# Mutating a minibinder against the Ermolyevavirinae head completion protein

The target was the head completion protein from Ermolyevavirinae.

Target sequence: MAEIITIDEYKAFASIEGKKNDPQIAALIKSCSEIVQEFIGYPLTATGDIEATIRTRAHTTEYMLPNFEMDVSDVKYIPRGDDASSGVSLDKHDYYVADTGKLELYSLVPNNGDNILISYSIAAPDLESIKLATMLLVKYYYKEEFNKTSVGAGGQTVSYQTGKNFPPHVRAILMMHRMF

Starting minibinder: QSLNEKVKIKLDAKLEDSDDDYDRILAMAKIYNDVVTAVMAQYGGGEPSKTQSSYDPKKGIIKIRVFDDDSGDVYEIEVQIYDDGTDVTARRL

Predicted structure:
Amino acid sequence: MAEIITIDEYKAFASIEGKKNDPQIAALIKSCSEIVQEFIGYPLTATGDIEATIRTRAHTTEYMLPNFEMDVSDVKYIPRGDDASSGVSLDKHDYYVADTGKLELYSLVPNNGDNILISYSIAAPDLESIKLATMLLVKYYYKEEFNKTSVGAGGQTVSYQTGKNFPPHVRAILMMHRMF
Amino acid sequence: QSLNEKVKIKLDAKLEDSDDDYDRILAMAKIYNDVVTAVMAQYGGGEPSKTQSSYDPKKGIIKIRVFDDDSGDVYEIEVQIYDDGTDVTARRL
Repeated sequence: MAEIITIDEYKAFASIEGKKNDPQIAALIKSCSEIVQEFIGYPLTATGDIEATIRTRAHTTEYMLPNFEMDVSDVKYIPRGDDASSGVSLDKHDYYVADTGKLELYSLVPNNGDNILISYSIAAPDLESIKLATMLLVKYYYKEEFNKTSVGAGGQTVSYQTGKNFPPHVRAILMMHRMF
Repeated sequence: QSLNEKVKIKLDAKLEDSDDDYDRILAMAKIYNDVVTAVMAQYGGGEPSKTQSSYDPKKGIIKIRVFDDDSGDVYEIEVQIYDDGTDVTARRL
């Protein structure tokens, strides 16, 4: 996964001078960049359309989509038990996707347990906010690592977790940019 | 049949005006967190494990969808940010 911030960006943010701890800072940047991208659910360098599958319910013509403000390129209906390759793309006049991420079906009334495959793209995320969250997370773990007295093993640095113990402000920024 | 009425949520919060991008991002994240907390308290829900959101900086609008996996409830939230305050509306889907 791409590193979200450079070491120079982080050192400027944290007011760190010198090169003594550069290898450790670089390792934290790499680890935190991976943790952040896993938490928000997409890499920042994603290319091409994203696919999502929604299971249908009988007599239901409205479905929540995985994102807001999606640019939908295709909506395919796949009967239960069929391959995605055998599904039928809906005519663009037979559905509507609201900016709120709601799919409305005008002509098709799905059966229970069929699938709708959505191909879409989204606008690039607010990189400045995600960079800030990453720098704050690096700073948080940097303090944990360098504030420990008599820590002889680096094992605690390899145990970074997927968001459960994020500082509240880091978690809040990242929750604003999360995708499912 | 469930009624999908929008409810206004009272939240005493302002987005402080700042020239520093860092401070603006943190203020926005605080508003986001306070809004979600207030909406879950309104509906008697627990801490959400799963949300979706988007922000339109030109309109000053945050749209949030909160999932309560235990109950299966989904909440839609709209936050309108003004110079002197915020308006929050929510509904259960």

All structures and binding changes described here came from computational prediction, not from experiment.

## 1. Mutant L93K

The binder's last residue, L93, sat in a loop and only grazed target M64. Basically, L93K pushed predicted binding upward, and this mutant became the running best.

The lysine made no lasting contact with the target, so its own interactions did not explain the gain. Elsewhere, binder Y22, A29 and N33 picked up contacts with target L136, M176 and A172, respectively, while binder I25 and V74 lost some packing.

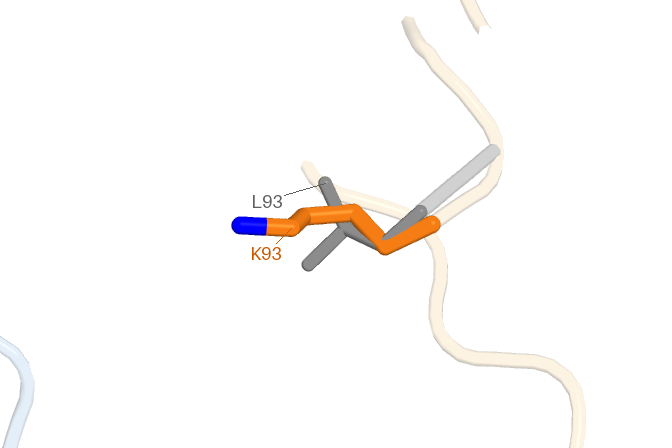
L93K, with the old binder overlaid on the new pose, the old side chain gray and the new one orange; target residues, blue in close-ups, were too distant to draw. These views use one predicted model apiece and draw its polar contacts as dashes; the text goes by what most predictions agree on, which may be fewer bonds.

## 2. Mutant Q52Y

In the binder's first strand, Q52 hydrogen-bonded to the backbone of target L65 and P66 and lay against P66, N67 and F68. Against the target, the Q52Y form was predicted to perform worse than the running best.

The mutant could not be placed reliably on the target. The bulky ring probably could not reproduce glutamine's hydrogen bonds to this loop.

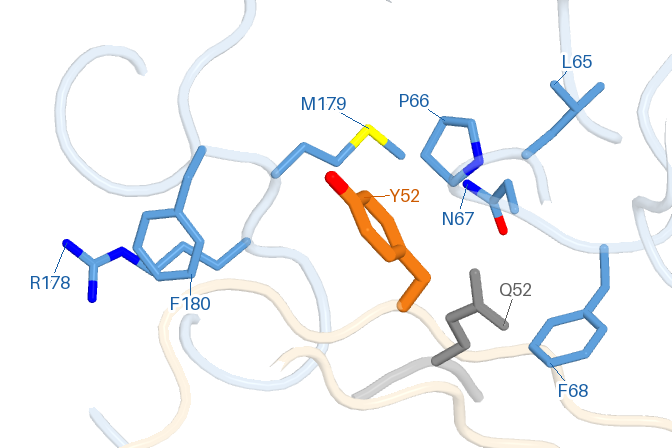
Q52Y beside target L65 to F68 and R178 to F180.

## 3. Mutant Q80P

Binder Q80, in the third strand, had no persistent contact with the target. Once Q80P was introduced, the design became a weaker binder in the model.

No dependable pose emerged. Proline lacks a backbone NH and fits poorly within strands, so it may have disturbed the binder's own sheet.

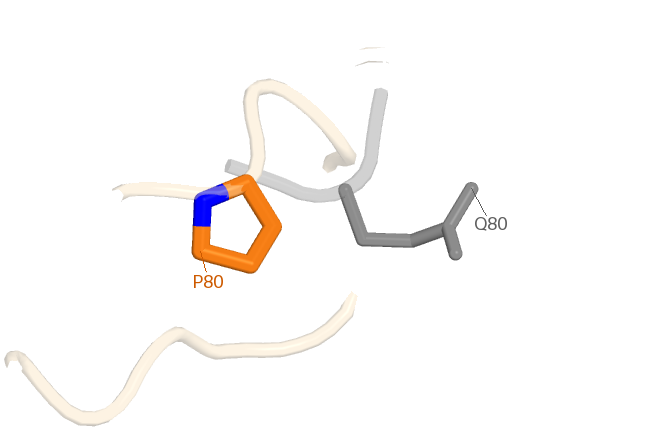
Q80P, with no target residue near enough to show.

## 4. Mutant T51F

Binder T51, in the first strand, lightly brushed target M175 and R178. Under T51F, computed affinity for the target went down.

The binding geometry was again uncertain. Plausibly, the site had too little room for a phenyl ring, which also lacked threonine's hydroxyl.

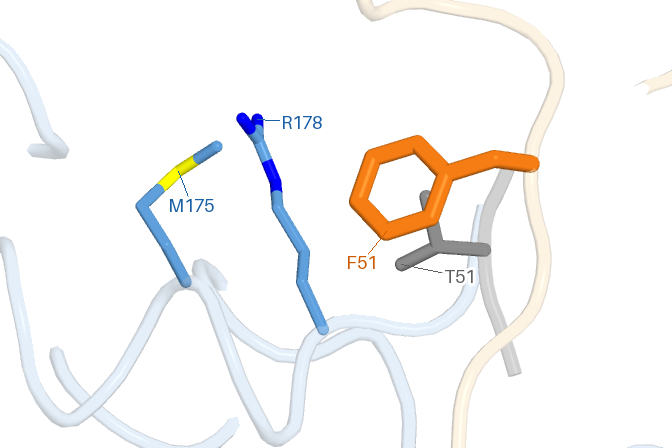
T51F overlaid on the earlier design's pose, near target M175 and R178.

## 5. Mutant M28Y, A29V, Y32W, R65L

In the binder's first helix, M28 touched target M176, A29 touched A172, I173 and M176, and Y32 touched M175 and M176. Binder R65, in the second strand, rested on target F68 and hydrogen-bonded to the T100 backbone. Per the model, the four mutations together probably impaired recognition of the target.

The pose shifted. Binder Y28 stayed on target M176, V29 met H169 and I173, and W32 added A172. Binder L65 lay against target F68 and E69 without the hydrogen bond. Crowding along the helix or loss of the arginine could have been responsible, but neither was isolated.

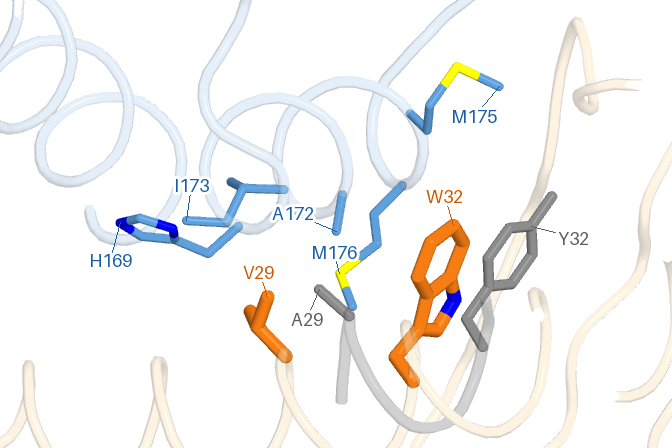
A29V and Y32W against target H169, A172, I173, M175 and M176.

## 6. Mutant S53A, F67K, E76F, K93L

Binder S53, in the first strand, hydrogen-bonded with target N67 and the M176 backbone, and binder F67, in the second, leaned on target M64. Binder E76, in the third strand, and K93 had no stable target partners. Basically, this combination pushed predicted binding sharply upward. It became the running best, which returned leucine to position 93.

Binder A53 packed against target M176 and formed a backbone-to-backbone hydrogen bond with it. Binder K67 reached target F180, F76 covered F68 and T100, and L93 met M64 and T100. Added nonpolar packing likely helped, although no single mutation could be credited.

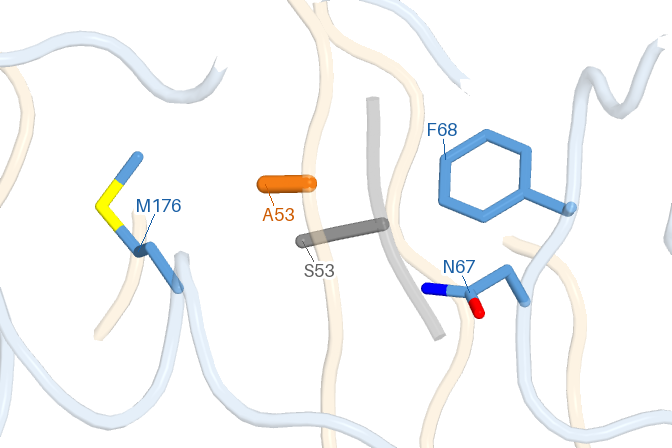
S53A with target N67, F68 and M176.

## 7. Mutant L93E

Binder L93 now rested against target M64 and T100. In the prediction, the L93E form performed worse against the target than the running best.

Glutamate kept M64 but lost T100, and binder Q52, S54 and K63 lost contacts with target F68. A carboxylate probably suited this patch less well than leucine did. Charged lysine had been favored earlier, but in a background where leucine scarcely reached the target.

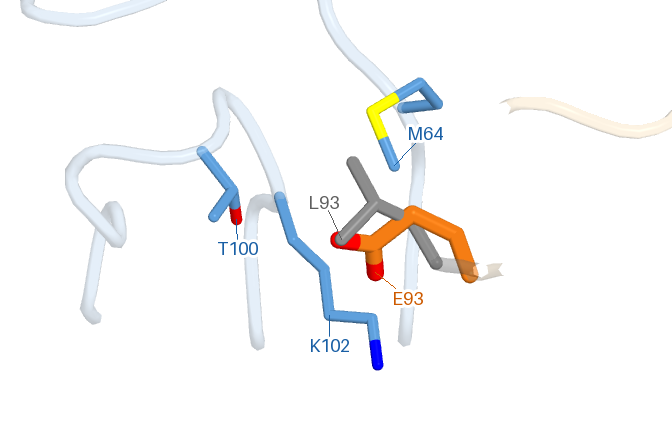
L93E near target M64, T100 and K102.

## 8. Mutant K50V, T51Y, Q52H, R91Y

The binder's first strand hydrogen-bonded to the target backbone: K50 to F180, T51 to M175, and Q52 to P66, F68 and R178. Binder R91, in the fourth strand, only skimmed target T100. Once these four mutations were introduced, the design was expected to bind more weakly.

Those hydrogen bonds disappeared. Binder V50 touched target M175, Y51 grazed R178 to F180, H52 lay on N67 and F68, and Y91 still hardly reached T100. The lost bonds offered a likely explanation for the group as a whole.

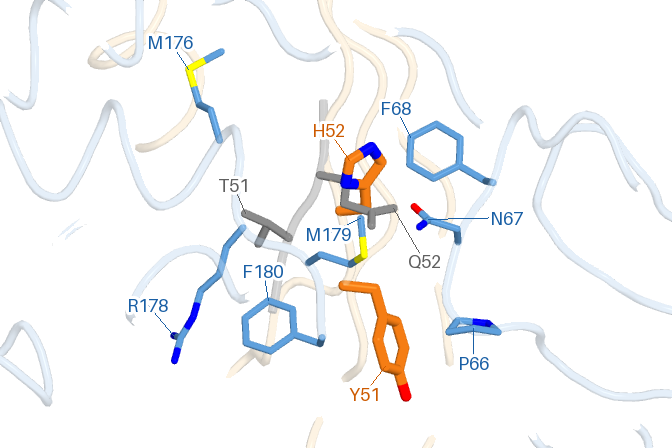
Q52H and T51Y among target P66 to F68, M176 and R178 to F180.

## 9. Mutant R91M

Binder R91, with its glancing contact to target T100, was next changed alone. Under R91M, modelled affinity held roughly steady, and the mutation was not carried forward.

Methionine touched T100 just as lightly, suggesting that this position contributed little to the interface.

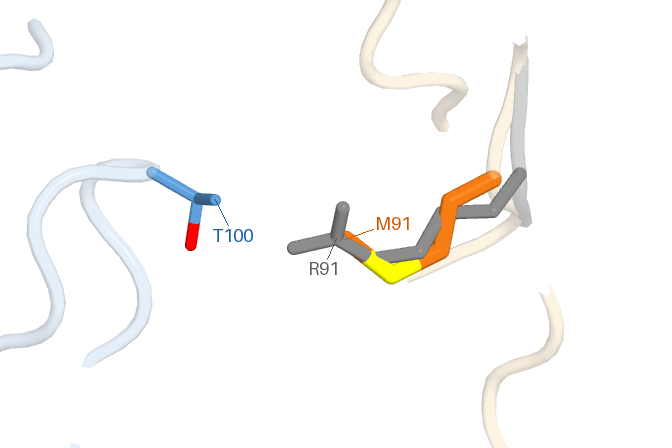
R91M beside target T100.

## 10. Mutant T51S

Binder T51 hydrogen-bonded to the backbone of target M175. Per the model, T51S probably enhanced recognition of the target by a wide margin, and this mutant became the running best.

Serine kept that bond, packed against M175 and added a backbone-to-backbone hydrogen bond with target R178. Binder P48 and K50 gained packing on target M175 and R178, respectively, although some contacts with F68 and F180 were lost. Removing threonine's methyl group may have let the strand settle closer while retaining the hydroxyl.

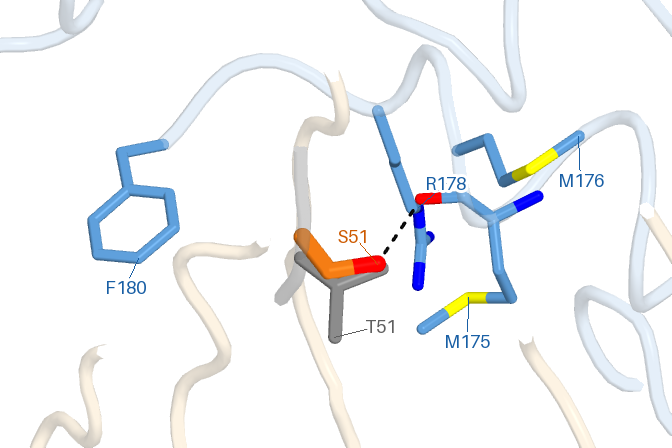
T51S with target M175, M176, R178 and F180.

## 11. Mutant R65E

Binder R65 lay against target M64, N67, F68 and F180 and hydrogen-bonded to the backbone of L65, P66, N67 and T100. Basically, R65E pushed computed binding downward.

Glutamate touched only target F68 and E69, bringing negative charges close together. Unlike arginine, it could not donate hydrogen bonds to backbone carbonyls, so lost bonds and repulsion probably both contributed.

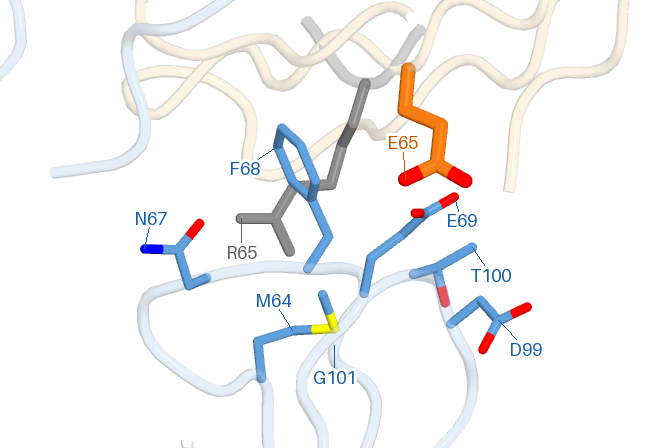
R65E among target M64, N67 to E69 and D99 to G101.

## 12. Mutant K50R

Binder K50 lay along target R178 and F180. Against the target, the K50R form was predicted to perform on a par with the running best, and lysine was retained.

Arginine added packing and a hydrogen bond to the backbone at target M179, but its positive charge sat near that of target R178. These effects may have cancelled.

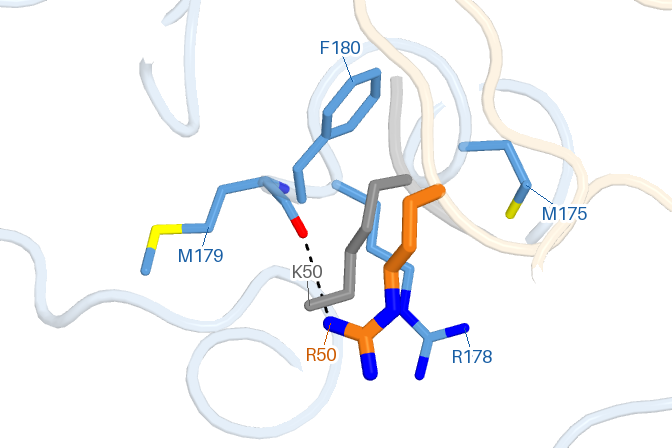
K50R near target M175 and R178 to F180.

## 13. Mutant I25G, Y32V, Q52L, S54Y

On the binder's helix, I25 nestled among target E128, S129, L132 and I173, while Y32 covered A172, M175 and M176. On its first strand, Q52 touched target F68 and hydrogen-bonded to the P66 backbone, while S54 bonded to E69. Once the four mutations were introduced, the design became a far weaker binder in the prediction.

The binder moved, and its Y22 lost target F13, L132 and M135. Binder G25 only brushed target A172 and M175, V32 met F180, and L52 and Y54 lay against the F68 region without their predecessors' hydrogen bonds. Shrinking helix side chains while removing polar anchors probably undermined the fit, though the individual effects remained unresolved.

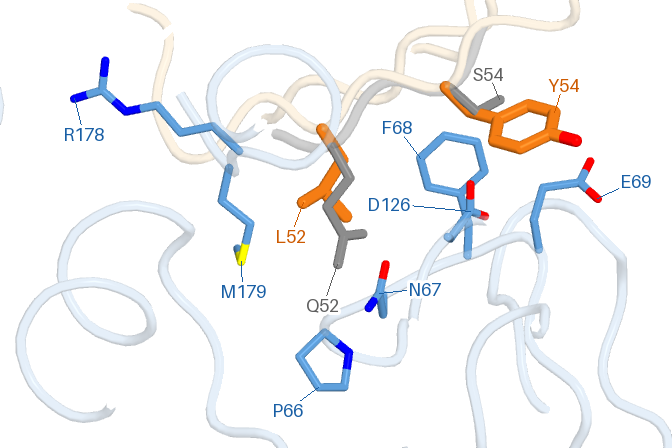
Q52L and S54Y, with the old binder overlaid on the new pose, near target P66 to E69, D126, R178 and M179.

## 14. Mutant S51V

Binder S51 packed against target M175 and hydrogen-bonded to the backbone of both M175 and R178. Under S51V, predicted affinity went down steeply.

Valine held no steady contact with the target, and packing along the binder's helix rearranged. Valine is branched like threonine but has no hydroxyl. Together with the threonine and phenylalanine results, this suggested that the site favored both small size and hydrogen bonding.

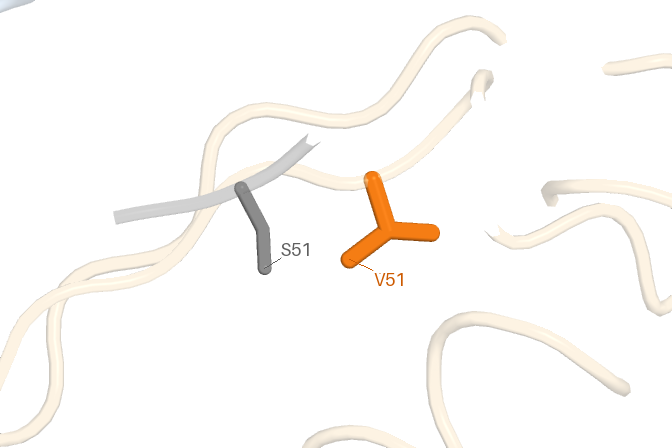
S51V, with the old binder overlaid on the new pose and no target residue close enough to draw.

## 15. Mutant L93F

Binder L93 still sat against target M64 and T100. Per the model, L93F probably impaired recognition of the target.

Phenylalanine kept both partners. Binder Y32 lost target A172, but other contacts formed, leaving no clear explanation. The rigid ring may simply have fitted less well.

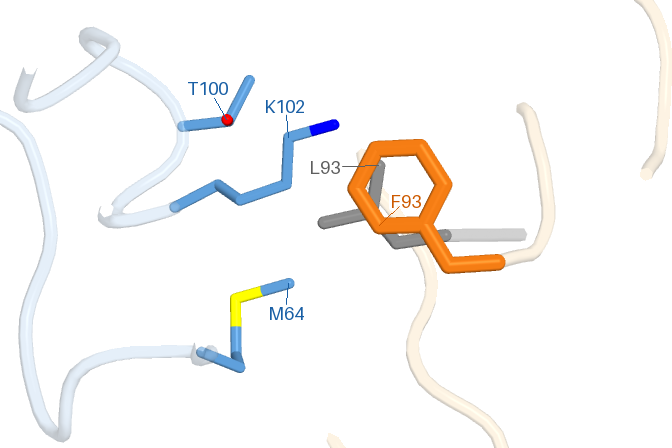
L93F near target M64, T100 and K102.

## The overall best design

Mutant 10 was the overall best, with a confidently modelled interface and far better predicted binding than the start. It carried T51S, S53A, F67K and E76F.

Final sequence: QSLNEKVKIKLDAKLEDSDDDYDRILAMAKIYNDVVTAVMAQYGGGEPSKSQASYDPKKGIIKIRVKDDDSGDVYFIEVQIYDDGTDVTARRL

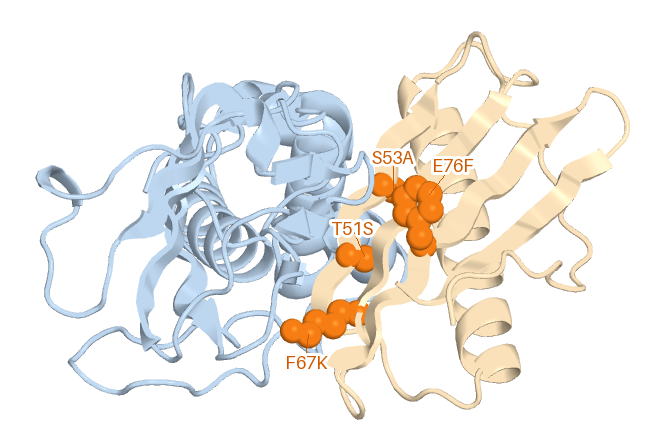
The final complex, with the target pale blue, the binder pale orange and the side chains of T51S, S53A, F67K and E76F as orange spheres.

## What this target wanted from a binder

The predictions favored a largely nonpolar helix face against target F13, L132 and A172 to M176. The binder supplied aromatic Y22 and Y32, aliphatic I25, L26 and M28, and small A29. Mutants that enlarged or shrank this face fared worse, although both also carried strand mutations.

Along target M175 to F180, the predictions favored small residues and hydrogen bonds to the backbone: serine at binder position 51 and, on evidence from a combined mutant only, alanine at 53. Lysine and arginine served about equally at 50. Around target M64 to E69 and T100, they favored the hydrogen-bond donors Q52 and R65 on the binder, with nonpolar packing from its F76 and, in the later backgrounds, L93.

In the model, the binder substitutions to avoid were bulky or branched residues at 51, an aromatic ring at 52, negative charge at 65 near target E69, glutamate or phenylalanine at 93, and proline within the strand at 80.